User: How can a small helical binder cover a greasy patch that has charged side chains around its edge? That is the problem at this site on the molybdopterin synthase sulfur carrier subunit from Chloroflexota.

Target: MSSRRSIDDRGGHALRITVRLFASYREKAKTNQIVLDLSEGASVKTLVDDICAAYPHLTSNPDSLVVAINQEYQDHTFPLNDGDEAALIPPVSGGTK

Starting minibinder, 63 residues: SPLKKLMEEIVEKMIDSLIKQIYKILKMKAGGKKAKKAKRAAIKEGVKAIVALDDLLEEIKAQ

Predicted structure:
């Protein structure tokens, strides 16, 4: 079966999203930001699901995570565009050490 | 540097406080159209403030 690792720019992904991490998320992921490649039609919820799959200990309550897109709060149904910048705002209980 | 560490702690506490308020606001019920608009605006401004404070924190850490 064909395997499409992250070795080419698009690899079947239409959107490239930069995700800014804050506070405890920065420590848990050991980086200030990550880049995600998402399918066309992806929403904020798709973004959150992918991040939680890649970093399974990041949050205990992904459904209520506050996300900013291009520095504006958006709910999880908000559709993403190529080049969008996302910021994940960790919940207090899920983000404390 | 003690001053740098104090500045970092102050900004970190400000970010934490804003995050707590945003999640508190998110959980509040807004009964009318004006209340819903105000809730959305408050969260939006809180998120903008967090981003700005995080930028400041990174500048302090880089010194």
């Amino acid at each position: 079966m064909s395997s499409r690792r992250s070795i080419d720019d698009r690899g079947g992904h239409a959107l490239r999203i930069t995700v800014r991490l804050f506070a405890s998320y920065r420590e848990k992921a050991k980086t200030n930001q990550i880049v995600l490649d998402l399918s066309e039609g992806a929403s904020v919820k798709t973004l959150v699901d992918d991040i939680c799959a890649a970093y399974p200990h990041l949050t205990s309550n992904p459904d209520s995570l506050v996300v900013a897109i291009n520095q504006e709060y958006q709910d999880h149904t908000f559709p993403l565009n190529d080049g969008d910048e996302a910021a994940l705002i960790p919940p207090v209980s899920g983000g404390t050490k | 540097s003690p001053l740098k560490k104090l500045m970092e702690e102050i900004v970190e506490k400000m970010i934490d406080s804003l995050i707590k308020q945003i999640y508190k606001i998110l959980k509040m019920k807004a009964g009318g159209k004006k209340a819903k608009k105000a809730k959305r605006a408050a969260i939006k401004e809180g998120v903008k403030a967090i981003v700005a404070l995080d930028d400041l924190l990174e500048e302090i850490k880089a010194q």

Advisor: It has to fit nonpolar side chains against target F22, V66, I89, P90, P91 and V92 while accommodating target R20, R26 and E72. Two binder helices share the job. Every structure and binding effect here is computed, not measured.

User: What does K20R in the binder do?

Advisor: Predicted affinity is essentially unchanged. On helix 1, the lysine rests against target V92, while the arginine finds no lasting partner. The start remains the running best.

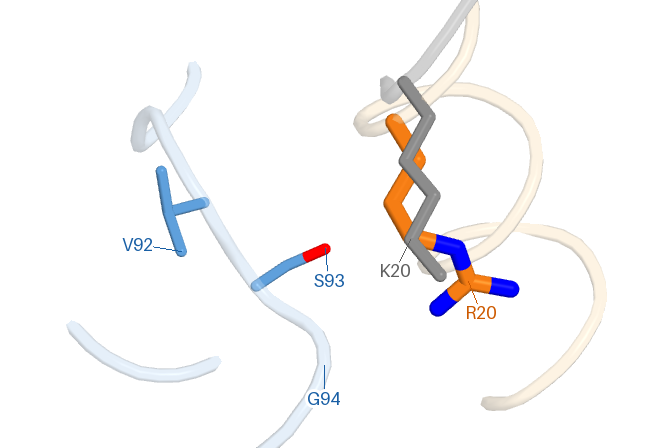
Binder K20R near target V92, S93 and G94, with the old side chain gray, the new one orange and target residues blue. Dashes in these pictures mark polar contacts in a single prediction; only those that persist from model to model count as bonds in the text.

User: And D55A?

Advisor: This mutant is predicted to bind worse. Alanine removes a salt bridge from helix 2 to target R20, and neighboring binder D54 loses its bridge to that arginine too. The lost charge pairing probably explains the decline, and D55 stays.

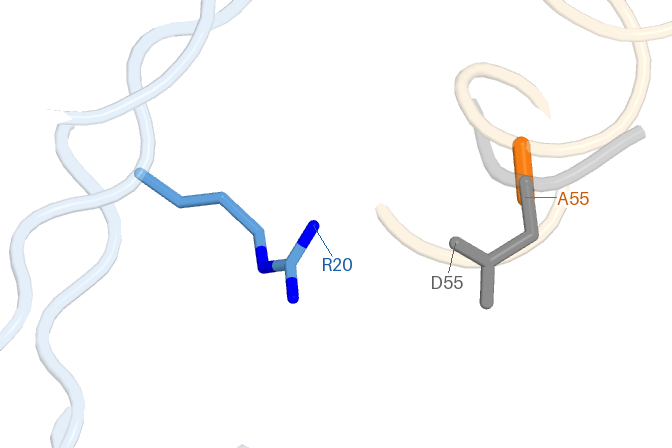
Binder D55A beside target R20.

User: What about D54H next door?

Advisor: It comes out behind in the prediction. The aspartate pairs with target R20 and R26 and lies against F22. The histidine mutant cannot be placed reliably on the target, so there are no new contacts to interpret.

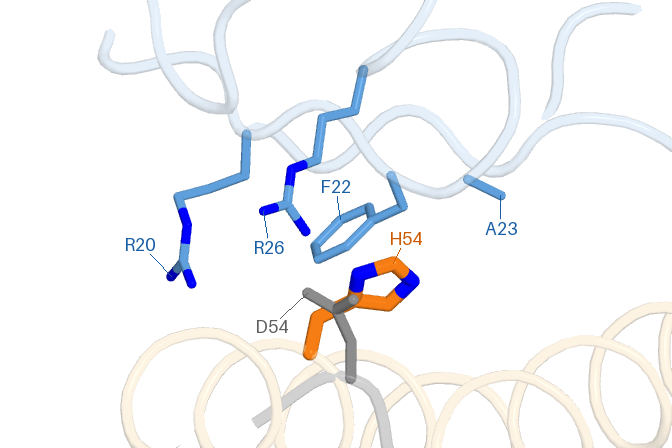
Binder D54H with target R20, F22, A23 and R26.

User: How does L26W fare?

Advisor: It comes out level in the prediction. The helix 1 leucine only grazes target S64, V66 and Y73, whereas tryptophan presses against them and hydrogen-bonds to Y73. The added contact brings no evident benefit, so leucine stays.

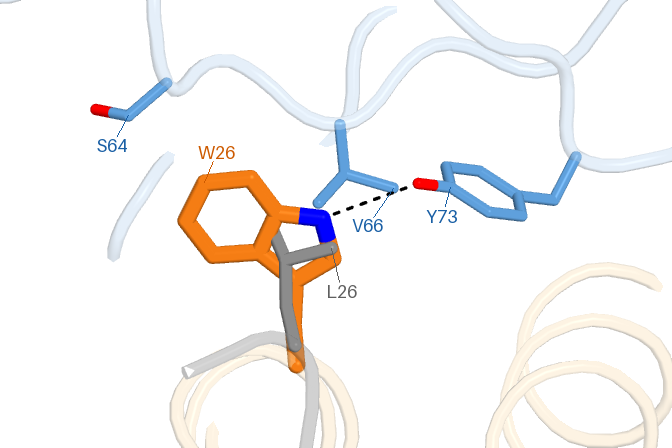
Binder L26W with target S64, V66 and Y73.

User: What happens with D54G?

Advisor: Predicted affinity increases greatly, making this the running best. Glycine gives up the salt bridges to target R20 and R26 and hardly reaches F22, while binder K61 now leans on target R26. The contacts alone don't explain so large a gain. Possibly space beside F22 is tight, and burying a carboxylate there costs more than its bridges repay.

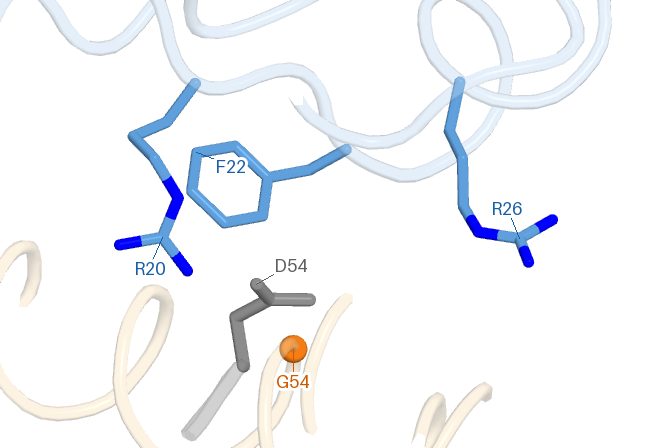
Binder D54G with target R20, F22 and R26.

User: And S17N together with K20R?

Advisor: The pair is predicted to bind better, and both mutations carry forward. On helix 1, neither residue at 17 holds a contact with the target, and either residue at 20 touches target V92, so the cause is unclear. K20R alone is neutral in the starting design, but that different background cannot establish that S17N is responsible.

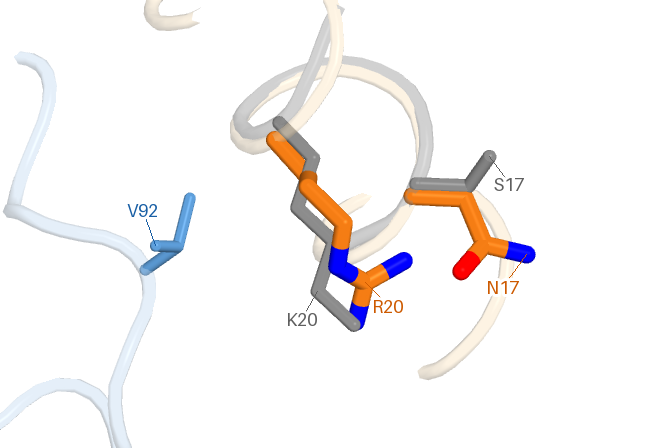
Binder K20R and S17N, shown with target V92.

User: What does L26E do?

Advisor: Predicted affinity decreases sharply. In the running best, binder L26 lies against target V66 and Y73, and glutamate keeps only V66. Other contacts rearrange, with binder V47 and K48 leaving target Q71. A charge is probably costly on a surface that accepts leucine or tryptophan.

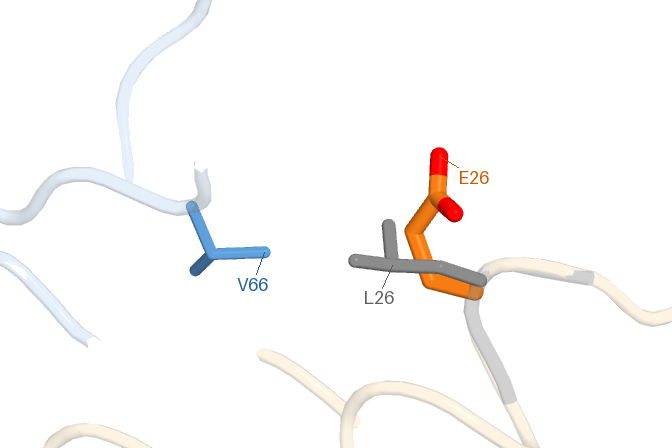
Binder L26E near target V66, with the old binder superimposed on the new pose.

User: How about I19R with K48R?

Advisor: This mutant falls far behind in the prediction. Binder I19, on helix 1, covers target I89, P90 and V92. Arginine there hydrogen-bonds to the P90 and P91 backbone but abandons I89. On helix 2, position 48 trades contact with target Q71 for a salt bridge to E72, while binder L26 loses target V66 and Y73. The new polar bonds seem a poor exchange for nonpolar packing, though neither mutation can be blamed alone.

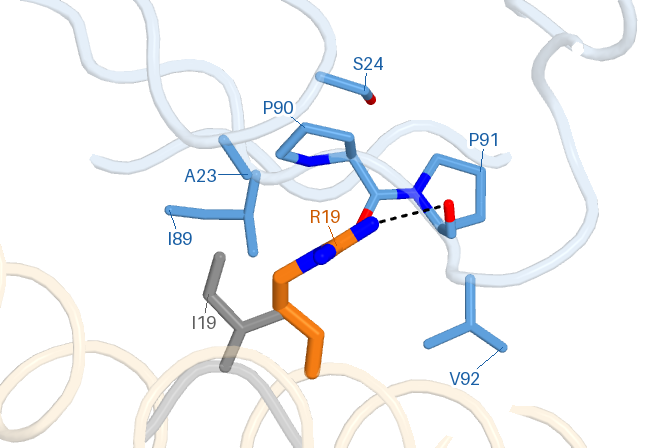
Binder I19R with target I89, P90, P91 and V92.

User: And I50L with V51L?

Advisor: They come out ahead in the prediction and join the running best. On helix 2, L50 keeps target F22 and adds I89. Where valine only skims the surface, L51 settles against target R20, F22 and Q71, and its backbone hydrogen-bonds to that arginine. Fuller packing around F22 plausibly helps, with the credit belonging to the pair.

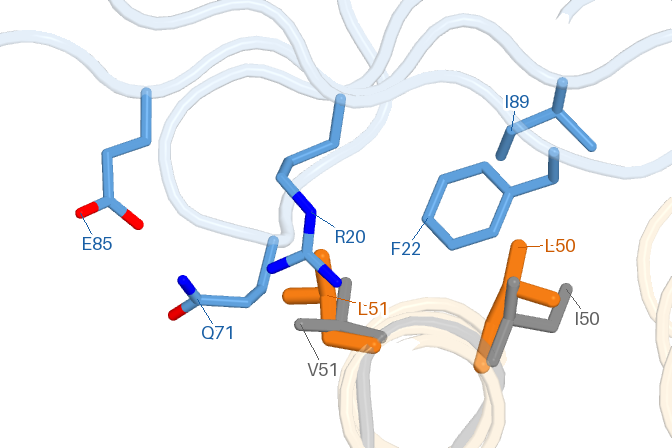
Binder V51L and I50L with target R20, F22, Q71, E85 and I89.

User: What about R40K plus V47L?

Advisor: Predicted affinity decreases. Binder R40 forms a salt bridge with target E72, which lysine scarcely reaches. L47 keeps valine's contacts with target A68 and Q71 and adds E72 and I89, but binder L51 loses its backbone hydrogen bond. Either lost bond could contribute.

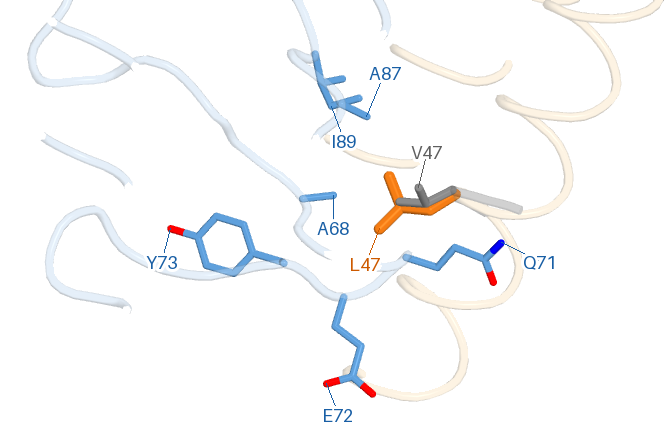
Binder V47L with target A68, Q71, E72 and I89.

User: How do binder R20I and Y23W do together?

Advisor: The prediction is about even, so neither is kept. Position 20 still touches target V92. Binder Y23 spans target V66, I89, P90 and P91 and hydrogen-bonds to the I89 backbone. Tryptophan swaps I89 for V92 and bonds to the P90 backbone instead. Binder I19 and L50 also lose I89, so gains and losses may cancel.

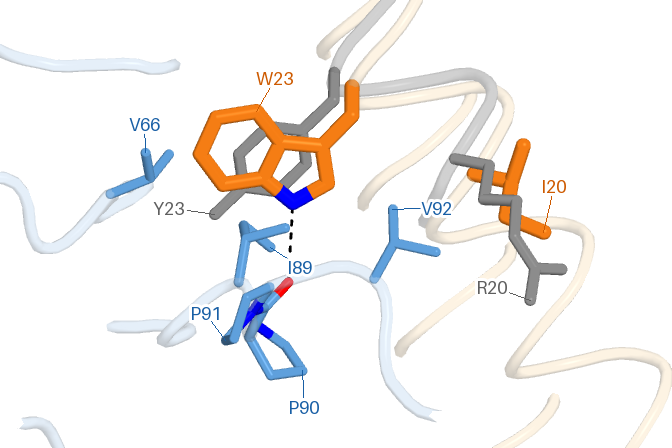
Binder Y23W and R20I with target V66, I89, P90, P91 and V92.

User: And R40T with L50I?

Advisor: That mutant is predicted to bind much worse. Threonine drops the salt bridge to target E72, while isoleucine still meets target F22 and I89. Among other shifts, binder I19, L26 and K44 lose target P90, Y73 and Q71, respectively. Isoleucine's branching near the backbone may reseat the helices, but its effect is not separated from threonine's.

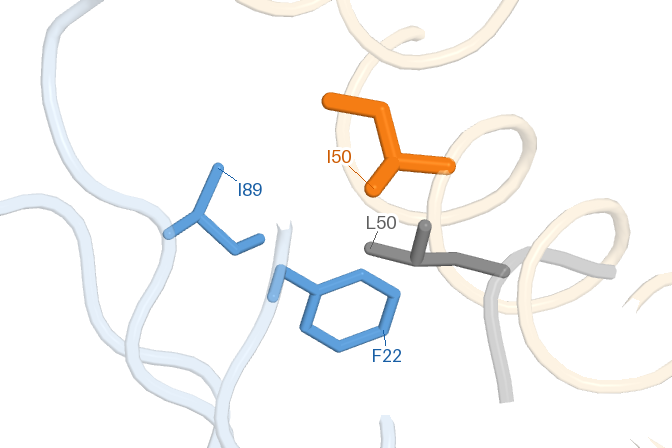
Binder L50I with target F22 and I89.

User: What comes of I19W with L50N?

Advisor: Predicted affinity decreases steeply. Tryptophan keeps target I89 and P90 and reaches F22, but leaves V92. Asparagine loses target I89 and only brushes F22, and binder L26 lifts off target V66. A polar group on the greasy patch, extra bulk at 19, or both may be responsible.

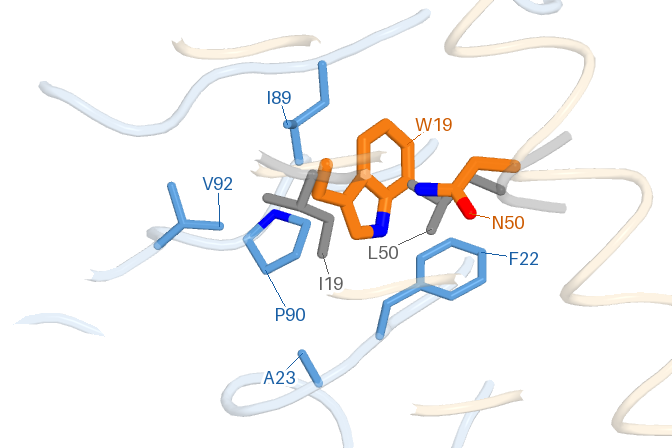
Binder I19W and L50N with target F22, I89, P90 and V92.

User: And I19Y with D55Y?

Advisor: It comes out far behind in the prediction. The mutations replace the isoleucine covering target I89, P90 and V92 and the aspartate paired with target R20. No dependable bound arrangement emerges, so the cause is uncertain, although D55A also suggests that the charge matters.

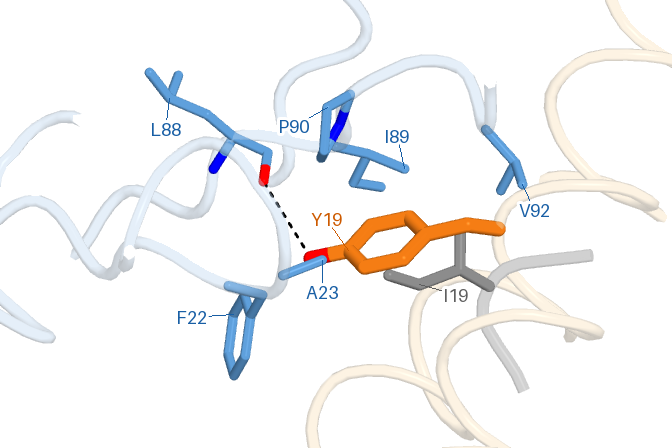
Binder I19Y with target F22, I89, P90 and V92.

User: What about Y23F with R40Y?

Advisor: This mutant is predicted to bind about as well as the running best, which stands. Phenylalanine keeps tyrosine's packing without the hydrogen bond to target I89, suggesting that the ring matters more than the hydroxyl. Binder Y40 exchanges the bridge to target E72 for contact with Y73, so that bridge appears replaceable.

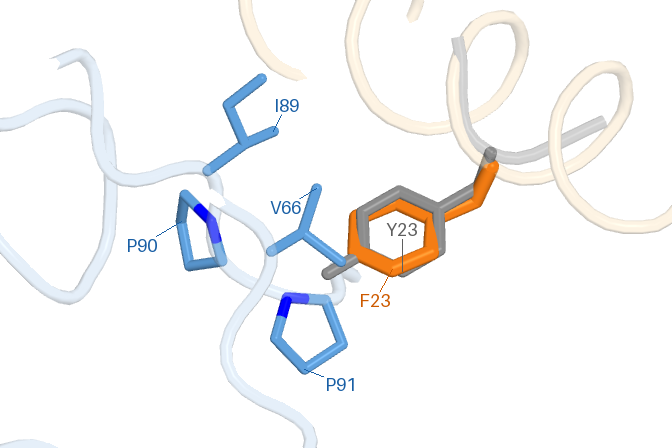
Binder Y23F with target V66, I89, P90 and P91.

User: How does G54V fare?

Advisor: It is predicted to bind far worse. Valine presses on target F22, which glycine hardly touches. Binder E58 gains a bridge to target R20, but binder L51 loses its hydrogen bond there, and binder K44 and V47 lose target Q71 and A68, respectively. Together with aspartate and histidine, this suggests that a side chain at 54 hinders the seating of helix 2.

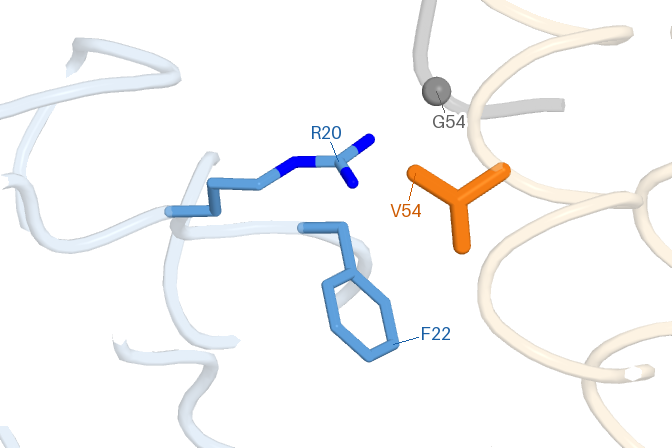
Binder G54V with target R20 and F22.

User: And binder R20I alone?

Advisor: Predicted affinity holds steady, and arginine stays. Both side chains rest against target V92, so that contact seems not to need a charge.

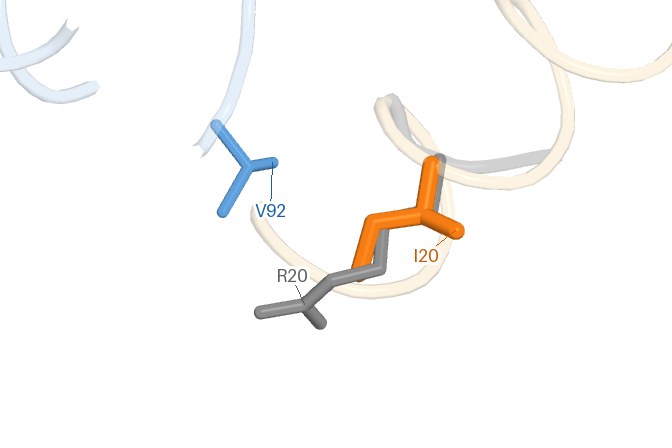
Binder R20I beside target V92.

User: Which design is best overall?

Advisor: The one carrying S17N, K20R, I50L, V51L and D54G. It is predicted to bind far better than the start, with a confidently modelled interface.

Its sequence: SPLKKLMEEIVEKMIDNLIRQIYKILKMKAGGKKAKKAKRAAIKEGVKALLALGDLLEEIKAQ

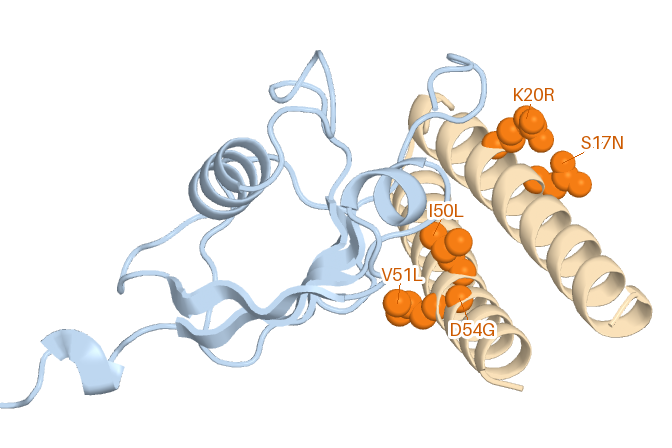
The whole final complex, with the target pale blue, the binder pale orange and side chains that differ from the start as orange spheres.

User: So what does this target want from a binder?

Advisor: The predictions favor a nonpolar center. On helix 1, that means isoleucine at 19, an aromatic ring at 23 and a hydrophobic residue at 26, covering target V66, Y73 and I89 through V92. Binder position 20 is permissive. On helix 2, they favor leucines at 50 and 51 around target F22, with glycine at 54 apparently leaving room.

At the rim, they favor binder D55 opposite target R20. Binder E58 pairs with target R26, and binder R40 and K44 with target E72, though no mutant isolates those bridges. The predictions argue against glutamate at binder 26, bulk at 54 and removing the acid at 55. Less directly, paired mutations caution against arginine or large rings at 19 and a polar residue at 50.